Design review of a minibinder against a putative Flavobacteriales hydrolase

The target is a putative hydrolase or acyltransferase of the alpha/beta superfamily, from Flavobacteriales.

Target sequence: MSSVRTFTFKEVTFHFTSKGSGPAILFLHGFLENKEMWNGIINGLPTALRKITVDLPGHGKSGNIGYIHTMEEMAEMVKALVDKLKLKKVFLVGHSMGGYVALAFAEKHPELVKGLVLMNSTTRADSDQKKKDRDRAIKLVKENHKSFIRNAIPHLFRPKNRRNMLEHVNHVKAEALKTSKQGIIAALEGMKIRDDREVLLHFAPYHFLFIAAKNDPVFPFEVLEDQLQANRVTPCITENGHMAHLEDFETVLTAIKKFVREN

Starting binder sequence: MTKDERIRKSMKRHLRYMEESLEERIKKSSDPKLKEALKEVRELQELVDKKTVDEMIERIQEFVESYVEVITENQ

Predicted structure:
């Protein structure tokens, strides 16, 4: 039950775990992360919840499908997992890029969604400047992906936590360094071209928990404020940075438990 | 692209996904609710550029609730 399992999608092997029984929660990691990022949260959730994690295309131990991994294609892979497990409705929890994947899934398969948690993410597509930033990142990754990772990871944390949580920063960096050059580039390309899904906050047949951090270096809080006010959204505002599952663990765990209980 | 144009583009894509889903299910089921839902999504597609964004949000929200019910009954 707790061991790593696999499945095939488009002739590529993907790795996942499933623990517990009852209502299903599917956890989707972000860029440069893997399914192991959820271990602390999963250990804090009741055994009467079925907690499922997966390594997304090109991340963790899962293979690459191609040279561009769109959020829609990653969501199709998640759909294949849902079908394999014969799940009728799931909660989705997405961190950053995992939020983009969750939104793509939920747009196409609203009947399968019990509720959607966005953690340190956005419903909007990239700005033109962000697309340029991703092109620069792709160039740096092609030259030296390990240097890119080592420089990028500390900047996900709130500035004061880069030193105060150095062991966490180093652990996240070590996990990110396991990601292949192809997987990194394919994900950057996929994120760059994703569709805007903000309208789902207004007419989706499910509710959102939107976990947003006041000091997130990736998503300035001011940019997210109107998304947090949408009618189908329960906001959860955290004090620290982009790695809220580490920097604000208790707040995040409590919010997820409450959201699942009430939906 | 204006905010209004961006939102309408997202609505059109969402409606197209629901249309395709209904068309696929009609191949496997004769439930008349599927054809009724398909007609309704196509009517919404005709209205996306003719009504205000707020009016379209209300119409699509109501439809999506019935769509999910129909799809769930025909899984």
């Amino acid at each position: 039950m707790s061991s790593v399992r696999t499945f095939t999608f488009k002739e590529v092997t993907f790795h996942f775990t499933s623990k517990g029984s009852g209502p299903a929660i599917l956890f989707l990691h972000g860029f440069l992360e893997n399914k192991e990022m959820w271990n602390g949260i999963i250990n804090g959730l009741p055994t009467a919840l079925r907690k499922i994690t997966v390594d997304l295309p090109g991340h963790g131990k899962s293979g690459n499908i191609g040279y561009i991994h769109t959020m829609e294609e990653m969501a199709e892979m998640v759909k294949a997992l849902v079908d394999k497990l014969k799940l009728k409705k799931v909660f989705l929890v997405g961190h950053s890029m995992g939020g983009y994947v969750a939104l793509a899934f939920a747009e196409k398969h609203p009947e399968l969604v019990k509720g959607l948690v966005l953690m340190n993410s956005t419903t909007r597509a990239d700005s033109d400047q962000k697309k340029k930033d991703r092109d620069r990142a792709i160039k740096l990754v092609k030259e030296n992906h390990k240097s890119f990772i080592r420089n990028a990871i500390p900047h996900l944390f709130r500035p004061k936590n880069r030193r105060n949580m150095l062991e966490h920063v180093n652990h996240v960096k070590a996990e990110a360094l396991k990601t292949s050059k192809q997987g990194i580039i394919a994900a950057l390309e996929g994120m760059k071209i994703r569709d805007d899904r903000e309208v789902l906050l207004h007419f989706a047949p499910y509710h959102f928990l939107f976990i947003a951090a006041k000091n997130d270096p990736v998503f300035p809080f001011e940019v997210l404020e109107d998304q947090l006010q949408a009618n189908r959204v329960t906001p959860c505002i955290t004090e620290n940075g982009h790695m809220a599952h580490l920097e604000d663990f208790e707040t995040v765990l409590t919010a997820i438990k409450k959201f699942v209980r009430e939906n | 692209m204006t905010k209004d144009e961006r939102i309408r583009k997202s609505m059109k894509r969402h409606l197209r996904y629901m249309e395709e889903s209904l068309e696929e299910r009609i191949k496997k089921s004769s439930d008349p609710k599927l054809k009724e839902a398909l007609k309704e999504v196509r009517e919404l597609q005709e209205l996306v550029d003719k009504k205000t964004v707020d009016e379209m949000i209300e119409r699509i929200q109501e439809f999506v609730e019935s769509y999910v019910e129909v799809i769930t009954e025909n899984q």

All structures and binding effects described here come from computational prediction, not from experiments at the bench.

The first mutant carried the swaps H14Q and Q61H. Binder H14, in helix 1, had hydrogen-bonded to the backbone of target E107 and rested against E107 and F203, while Q61, in helix 3, also lay against F203. The mutant outperformed the starting design in silico and became the current lead. Q14 still hydrogen-bonded to target E107 and now reached L200, and H61 added a hydrogen bond to the F203 backbone, although binder S10 lost its bond to target D196. A closer fit around F203 may explain the gain, but neither swap was tested alone.

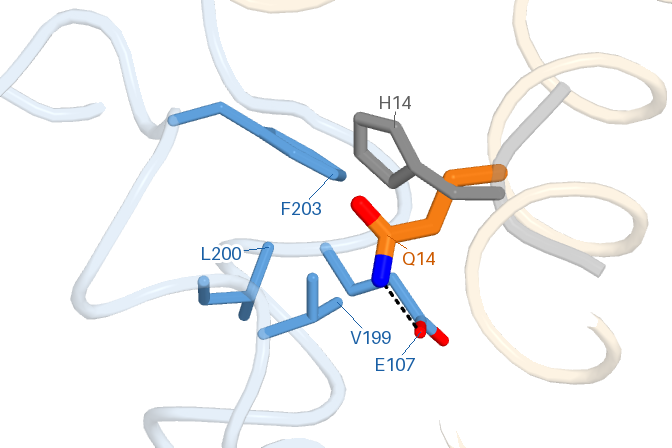
H14Q with target E107, V199, L200 and F203, showing the old side chain in gray, the new one in orange and target residues in blue. Here and below, any dashes link polar atoms that lie close in one sampled model; only those that persist from model to model count as bonds in the text.

M18T, I71K and Q75R were then made on that lead. Binder M18 had no stable target contact, I71 leaned on target E111, and Q75, at the binder's tail, grazed K88, E111 and L112. A large predicted loss followed. The model could not place this mutant with confidence, so there were no contacts to assign blame.

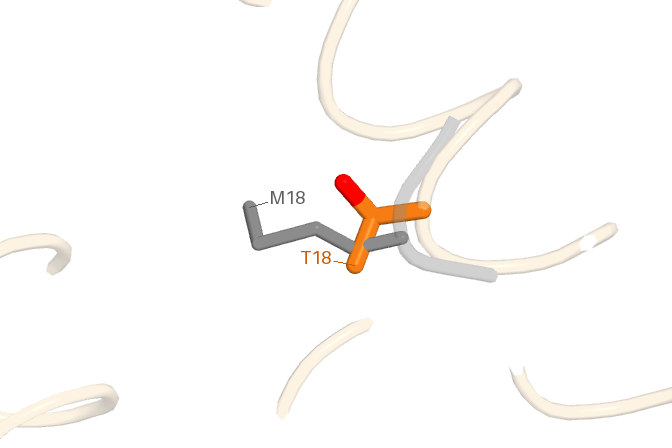
M18T overlaid on the earlier design's pose, with no target residue close enough to draw.

Another mutant combined R13F, I60E and E65D. Binder R13 had formed salt bridges with target E107 and D195 and a hydrogen bond to the D196 backbone, despite the like charge of R197 nearby. In helix 3, I60 met target F203 and E65 met P205. Binding was predicted to weaken sharply, and no reliable pose emerged. Phenylalanine cannot pair with acidic residues, and glutamate is a poor partner for an aromatic face, so either could have contributed.

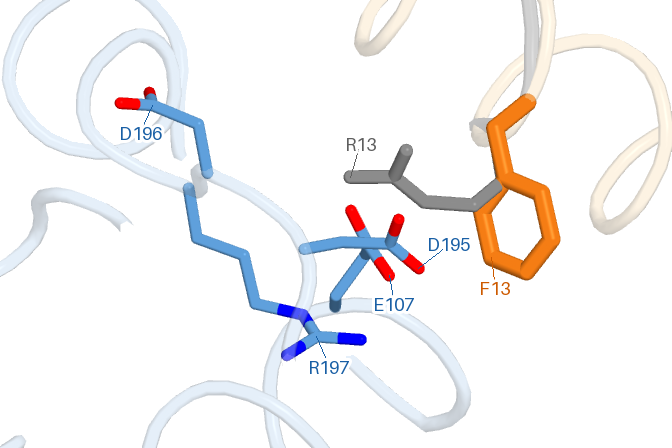
R13F overlaid on the earlier design's pose, with target E107, D195, D196 and R197.

R13W, Q14H and V68I replaced the salt-bridging arginine, the glutamine bonded to target E107, and a helix 3 valine that sat against target P110, E111 and P205. This mutant underperformed badly in silico. Its placement was uncertain, but since the starting design had accommodated H14, the loss of R13 seemed a likelier cause than the reversion.

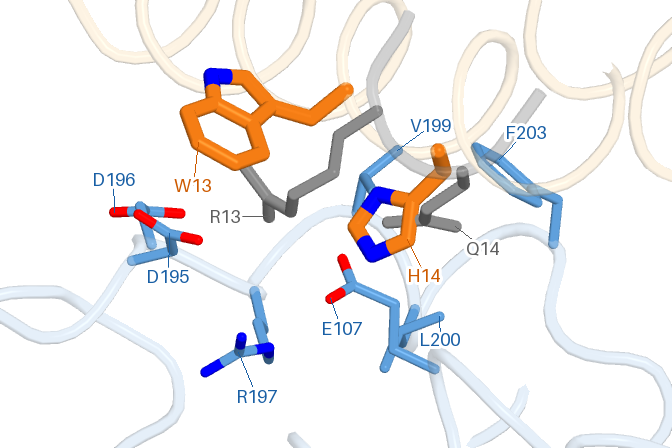
Q14H and R13W with target E107, D195, D196, R197, V199, L200 and F203.

M18T was paired with K51R, changing a helix 1 residue and a loop residue that made no lasting contact with the target. The result was a large predicted loss, with no dependable pose. Interface contacts do not explain it. Both mutants containing M18T failed to dock confidently, so the methionine may support the binder's own helices, where a beta-branched threonine would fit less well.

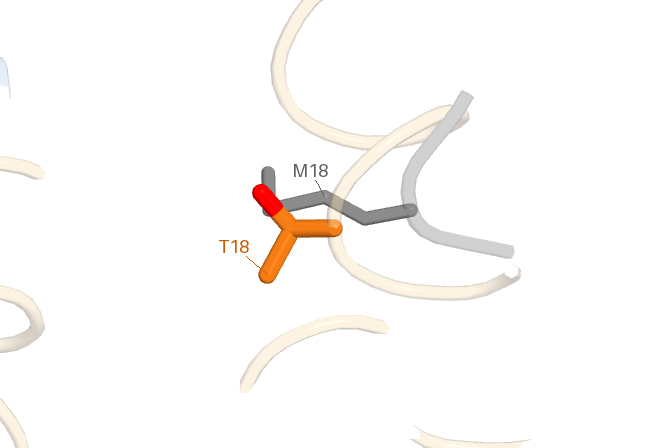
M18T, which has no target residue near enough to be shown.

S10H, M11Q and V64A came next. Binder S10 had only brushed target E107, D196 and V199, while M11 rested on V199 and V64 on P205. The mutant fell far short of the current lead in silico. H10 hydrogen-bonded to the target D196 backbone and binder H61 gained a bond to target R232, but Q11 left V199 and only skimmed F203, and A64 met P205 with a smaller side chain. The new polar contacts apparently could not repay the reduced hydrophobic cover.

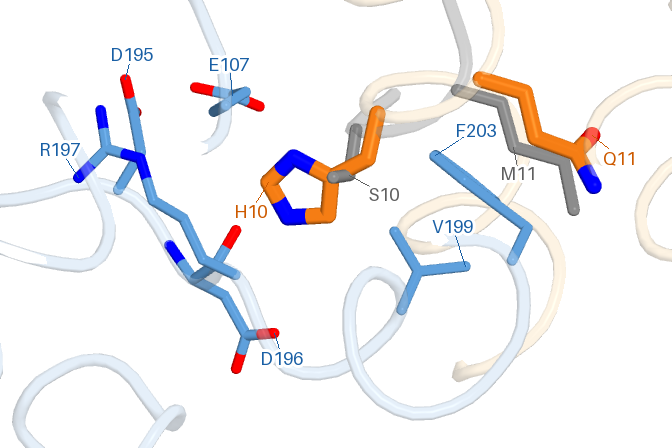
S10H and M11Q with target E107, D195, D196, R197, V199 and F203.

Q14Y, Y17W and V64R enlarged the binder residues that had touched target E107, L200 and F203 (Q14), E107 and K108 (Y17), and P205 (V64). Together they were predicted to weaken binding greatly. The complex could not be modelled with confidence. Crowding near target E107 or a charge beside the nonpolar P205 are possible reasons.

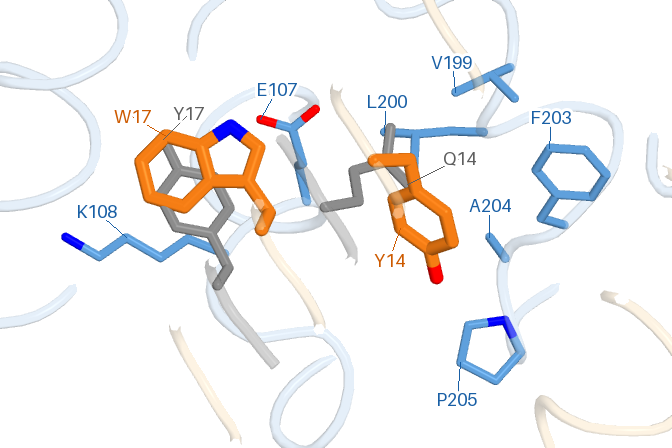
Q14Y and Y17W with target E107, K108, V199, L200, F203, A204 and P205.

R13N, Q14M and R25N all lay in helix 1, where R13 and Q14 both gripped target E107 and R25 just reached E111. The predicted loss was large. N13 scarcely met target E107 and D195, M14 settled against P110, L200 and F203 without a hydrogen bond, and N25 had no regular partner. Binder K9 picked up a salt bridge to target D195, which seemingly could not replace the lost polar network.

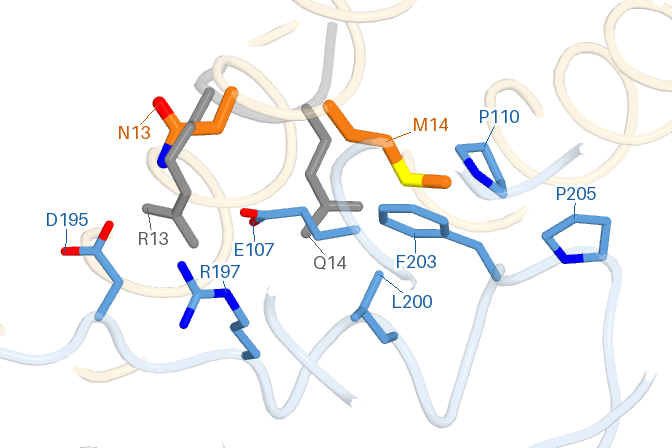
Q14M and R13N with target E107, P110, D195, R197, L200, F203 and P205.

V64G and V68N replaced the helix 3 valines that covered target P205 and, in the case of V68, also P110 and E111. In silico, the mutant underperformed by a wide margin. G64 hardly reached target P205, and N68 gained a hydrogen bond to the E111 backbone but gave up P110. These proline rings probably need nonpolar partners, and glycine may also have loosened the helix.

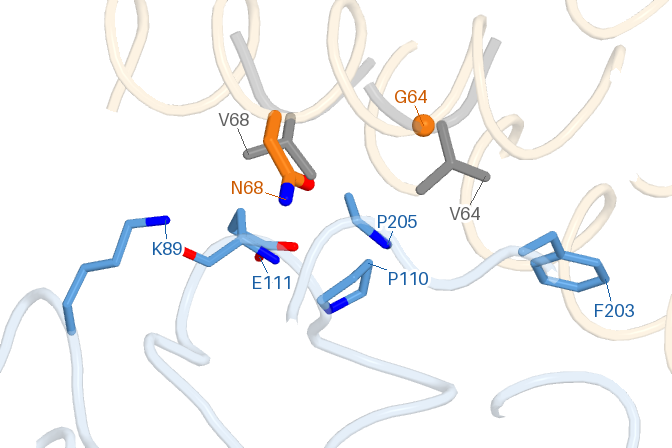
V68N and V64G with target K89, P110, E111, F203 and P205.

R25M and H61N altered the arginine that grazed target E111 and the histidine that lay against F203 and bonded to its backbone. Binding was predicted to weaken substantially. M25 made no consistent contact, and N61 stayed against target F203 but hydrogen-bonded to R232 instead, while binder Q14 lost its packing against target E107. The F203 backbone bond may be the more useful one, though R25M clouds the comparison.

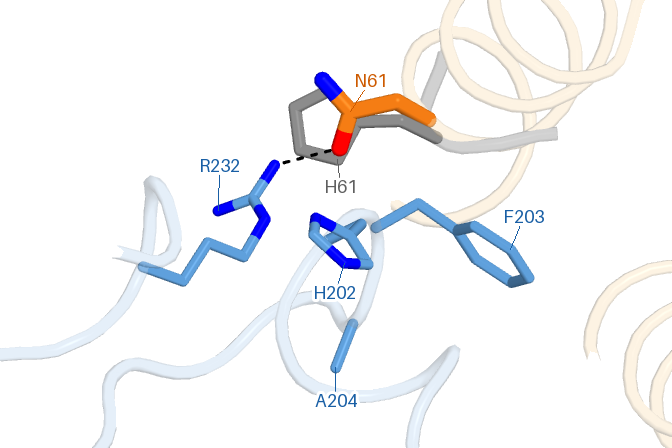
H61N with target H202, F203, A204 and R232.

R13L and I60V exchanged the arginine that bridged target E107 and D195 and shortened the isoleucine on F203. This brought another large predicted loss. V60 still met target F203, whereas L13 made only glancing contact with E107 and D195, which suggested that the missing charge and hydrogen bond mattered most.

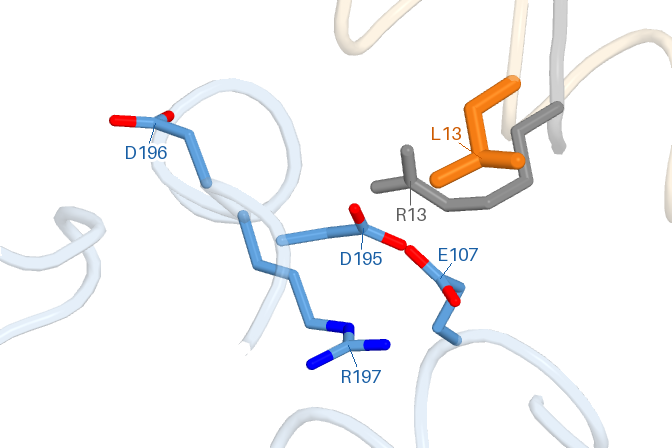
R13L with target E107, D195, D196 and R197.

R13Q, I57V and E65L changed the same arginine along with helix 3 residues that touched target H202 and P205, respectively. The mutant underperformed the current lead heavily in silico. V57 and L65 kept those partners, but Q13 merely brushed target E107. A neutral polar side chain appeared to be no substitute for the salt bridges.

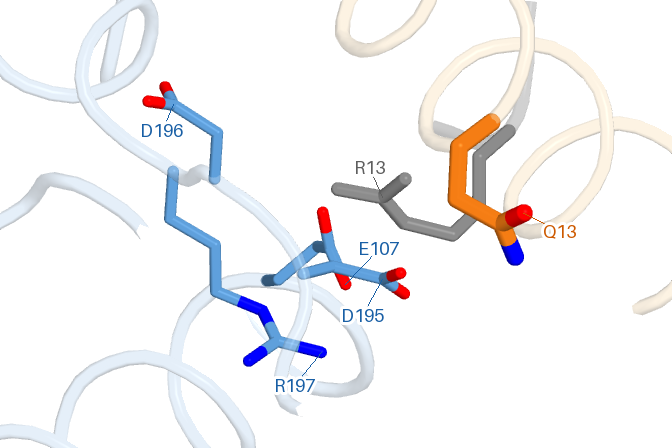
R13Q with target E107, D195, D196 and R197.

Y17I and I60P affected the tyrosine lying along target E107 and K108 and the isoleucine against F203. The pair was predicted to weaken binding considerably. I17 kept target E107 but lost K108. P60 touched target H202 and F203, yet its binder neighbor H61 lost both its packing and its hydrogen bond with F203, as might happen if proline distorted helix 3.

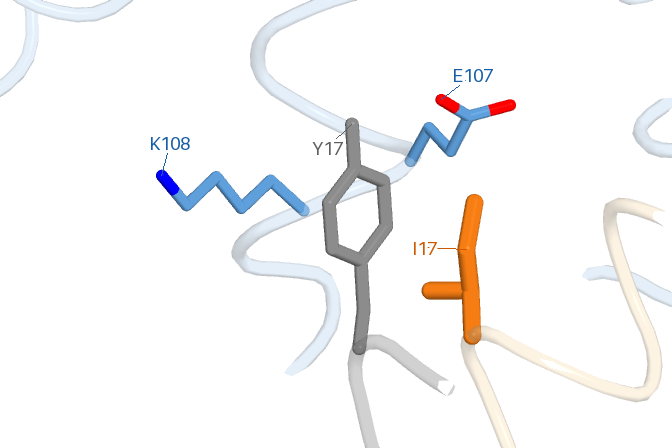
Y17I with target E107 and K108.

Y17H and Q75E changed that tyrosine on target E107 and K108, and the tail glutamine that skimmed K88, E111 and L112. The mutant showed a predicted loss, though a more moderate one. H17 retained both target partners, and E75 only grazed E111. The smaller ring may have covered less surface, or the new negative charge may have sat poorly near target E111.

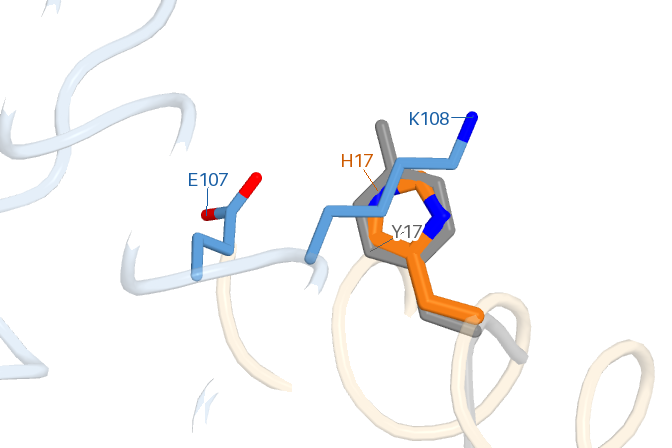
Y17H with target E107 and K108.

R13H and R25E replaced the arginine paired with target E107 and D195 and the one at the edge of E111. Predicted binding weakened steeply. H13 hydrogen-bonded to target D195 but formed no salt bridge and lost E107 and D196, while E25 made no steady contact. Histidine, shorter and mostly neutral, probably could not span the acidic site.

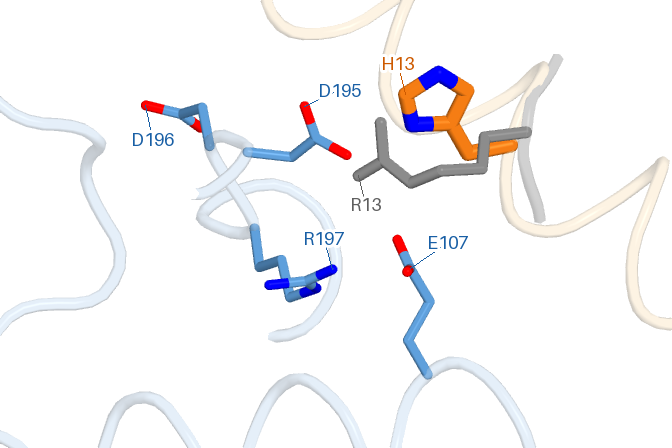
R13H with target E107, D195, D196 and R197.

I7F, V64L and Q75R were made together. Binder I7 had touched only target V199, V64 only P205, and Q75 had lightly brushed K88, E111 and L112. This mutant outperformed the current lead by a wide margin in silico and replaced it. F7 spread across target E198, V199 and H202, L64 reached P110 and F203 as well as P205, and R75 hydrogen-bonded to the K88 backbone. Binder M11 also came to rest on target F203. Fuller hydrophobic packing is a plausible reason, consistent with the losses seen when position 64 was made smaller or charged, but no swap was isolated, and Q75R had also appeared in a losing mutant.

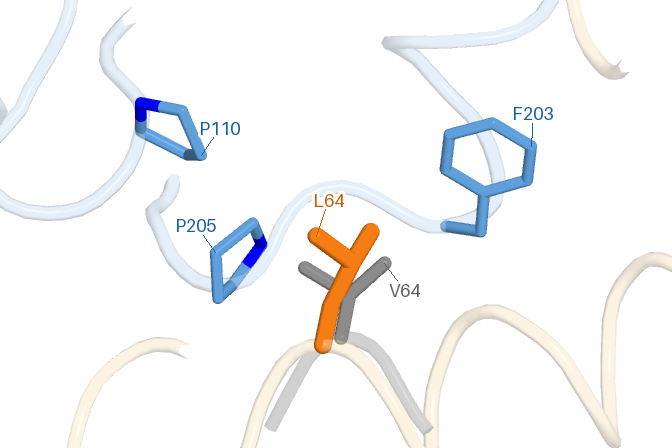
V64L with target P110, F203 and P205.

That mutant was the best design overall. It carried I7F, H14Q, Q61H, V64L and Q75R, had a confidently modelled interface, and represented a large predicted gain over the start.

Final binder sequence: MTKDERFRKSMKRQLRYMEESLEERIKKSSDPKLKEALKEVRELQELVDKKTVDEMIERIHEFLESYVEVITENR

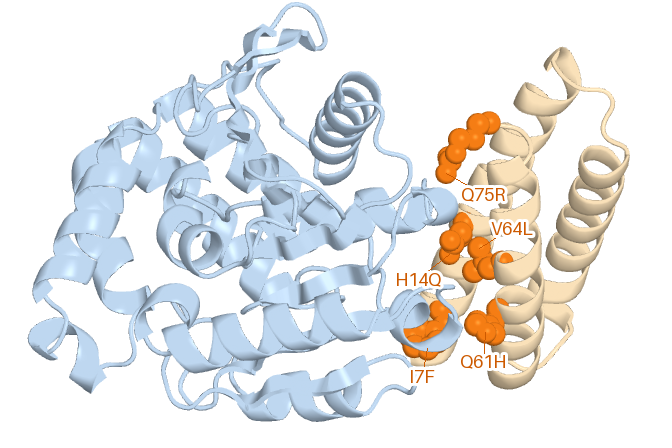
The whole final complex, with the target in pale blue, the binder in pale orange and the side chains that differ from the start as orange spheres.

The predictions favored a binder that covered the target's nonpolar patch of V199, F203, P205 and P110 with substantial hydrophobic side chains: F7 and M11 from helix 1, and I57, I60, L64 and V68 from helix 3. Around that patch, they favored Q14 bonding to target E107, H61 bonding to the F203 backbone, and Y17 lying along E107 and K108, with R75 a less certain addition at target K88. The target's acidic edge was best met by arginines. Binder R6, which was never varied, paired with target D196 and E198, and R13 paired with E107 and D195. Every mutant lacking R13 suffered a large predicted loss, although each carried other swaps too.

With the same caveat about combined swaps, the predictions argued against replacing binder R13, putting small or polar residues at 64 or an asparagine at 68, introducing proline or glycine into helix 3, and trading hydrophobic cover for extra hydrogen bonds. They also favored leaving binder M18 alone, even though it made no steady contact with the target.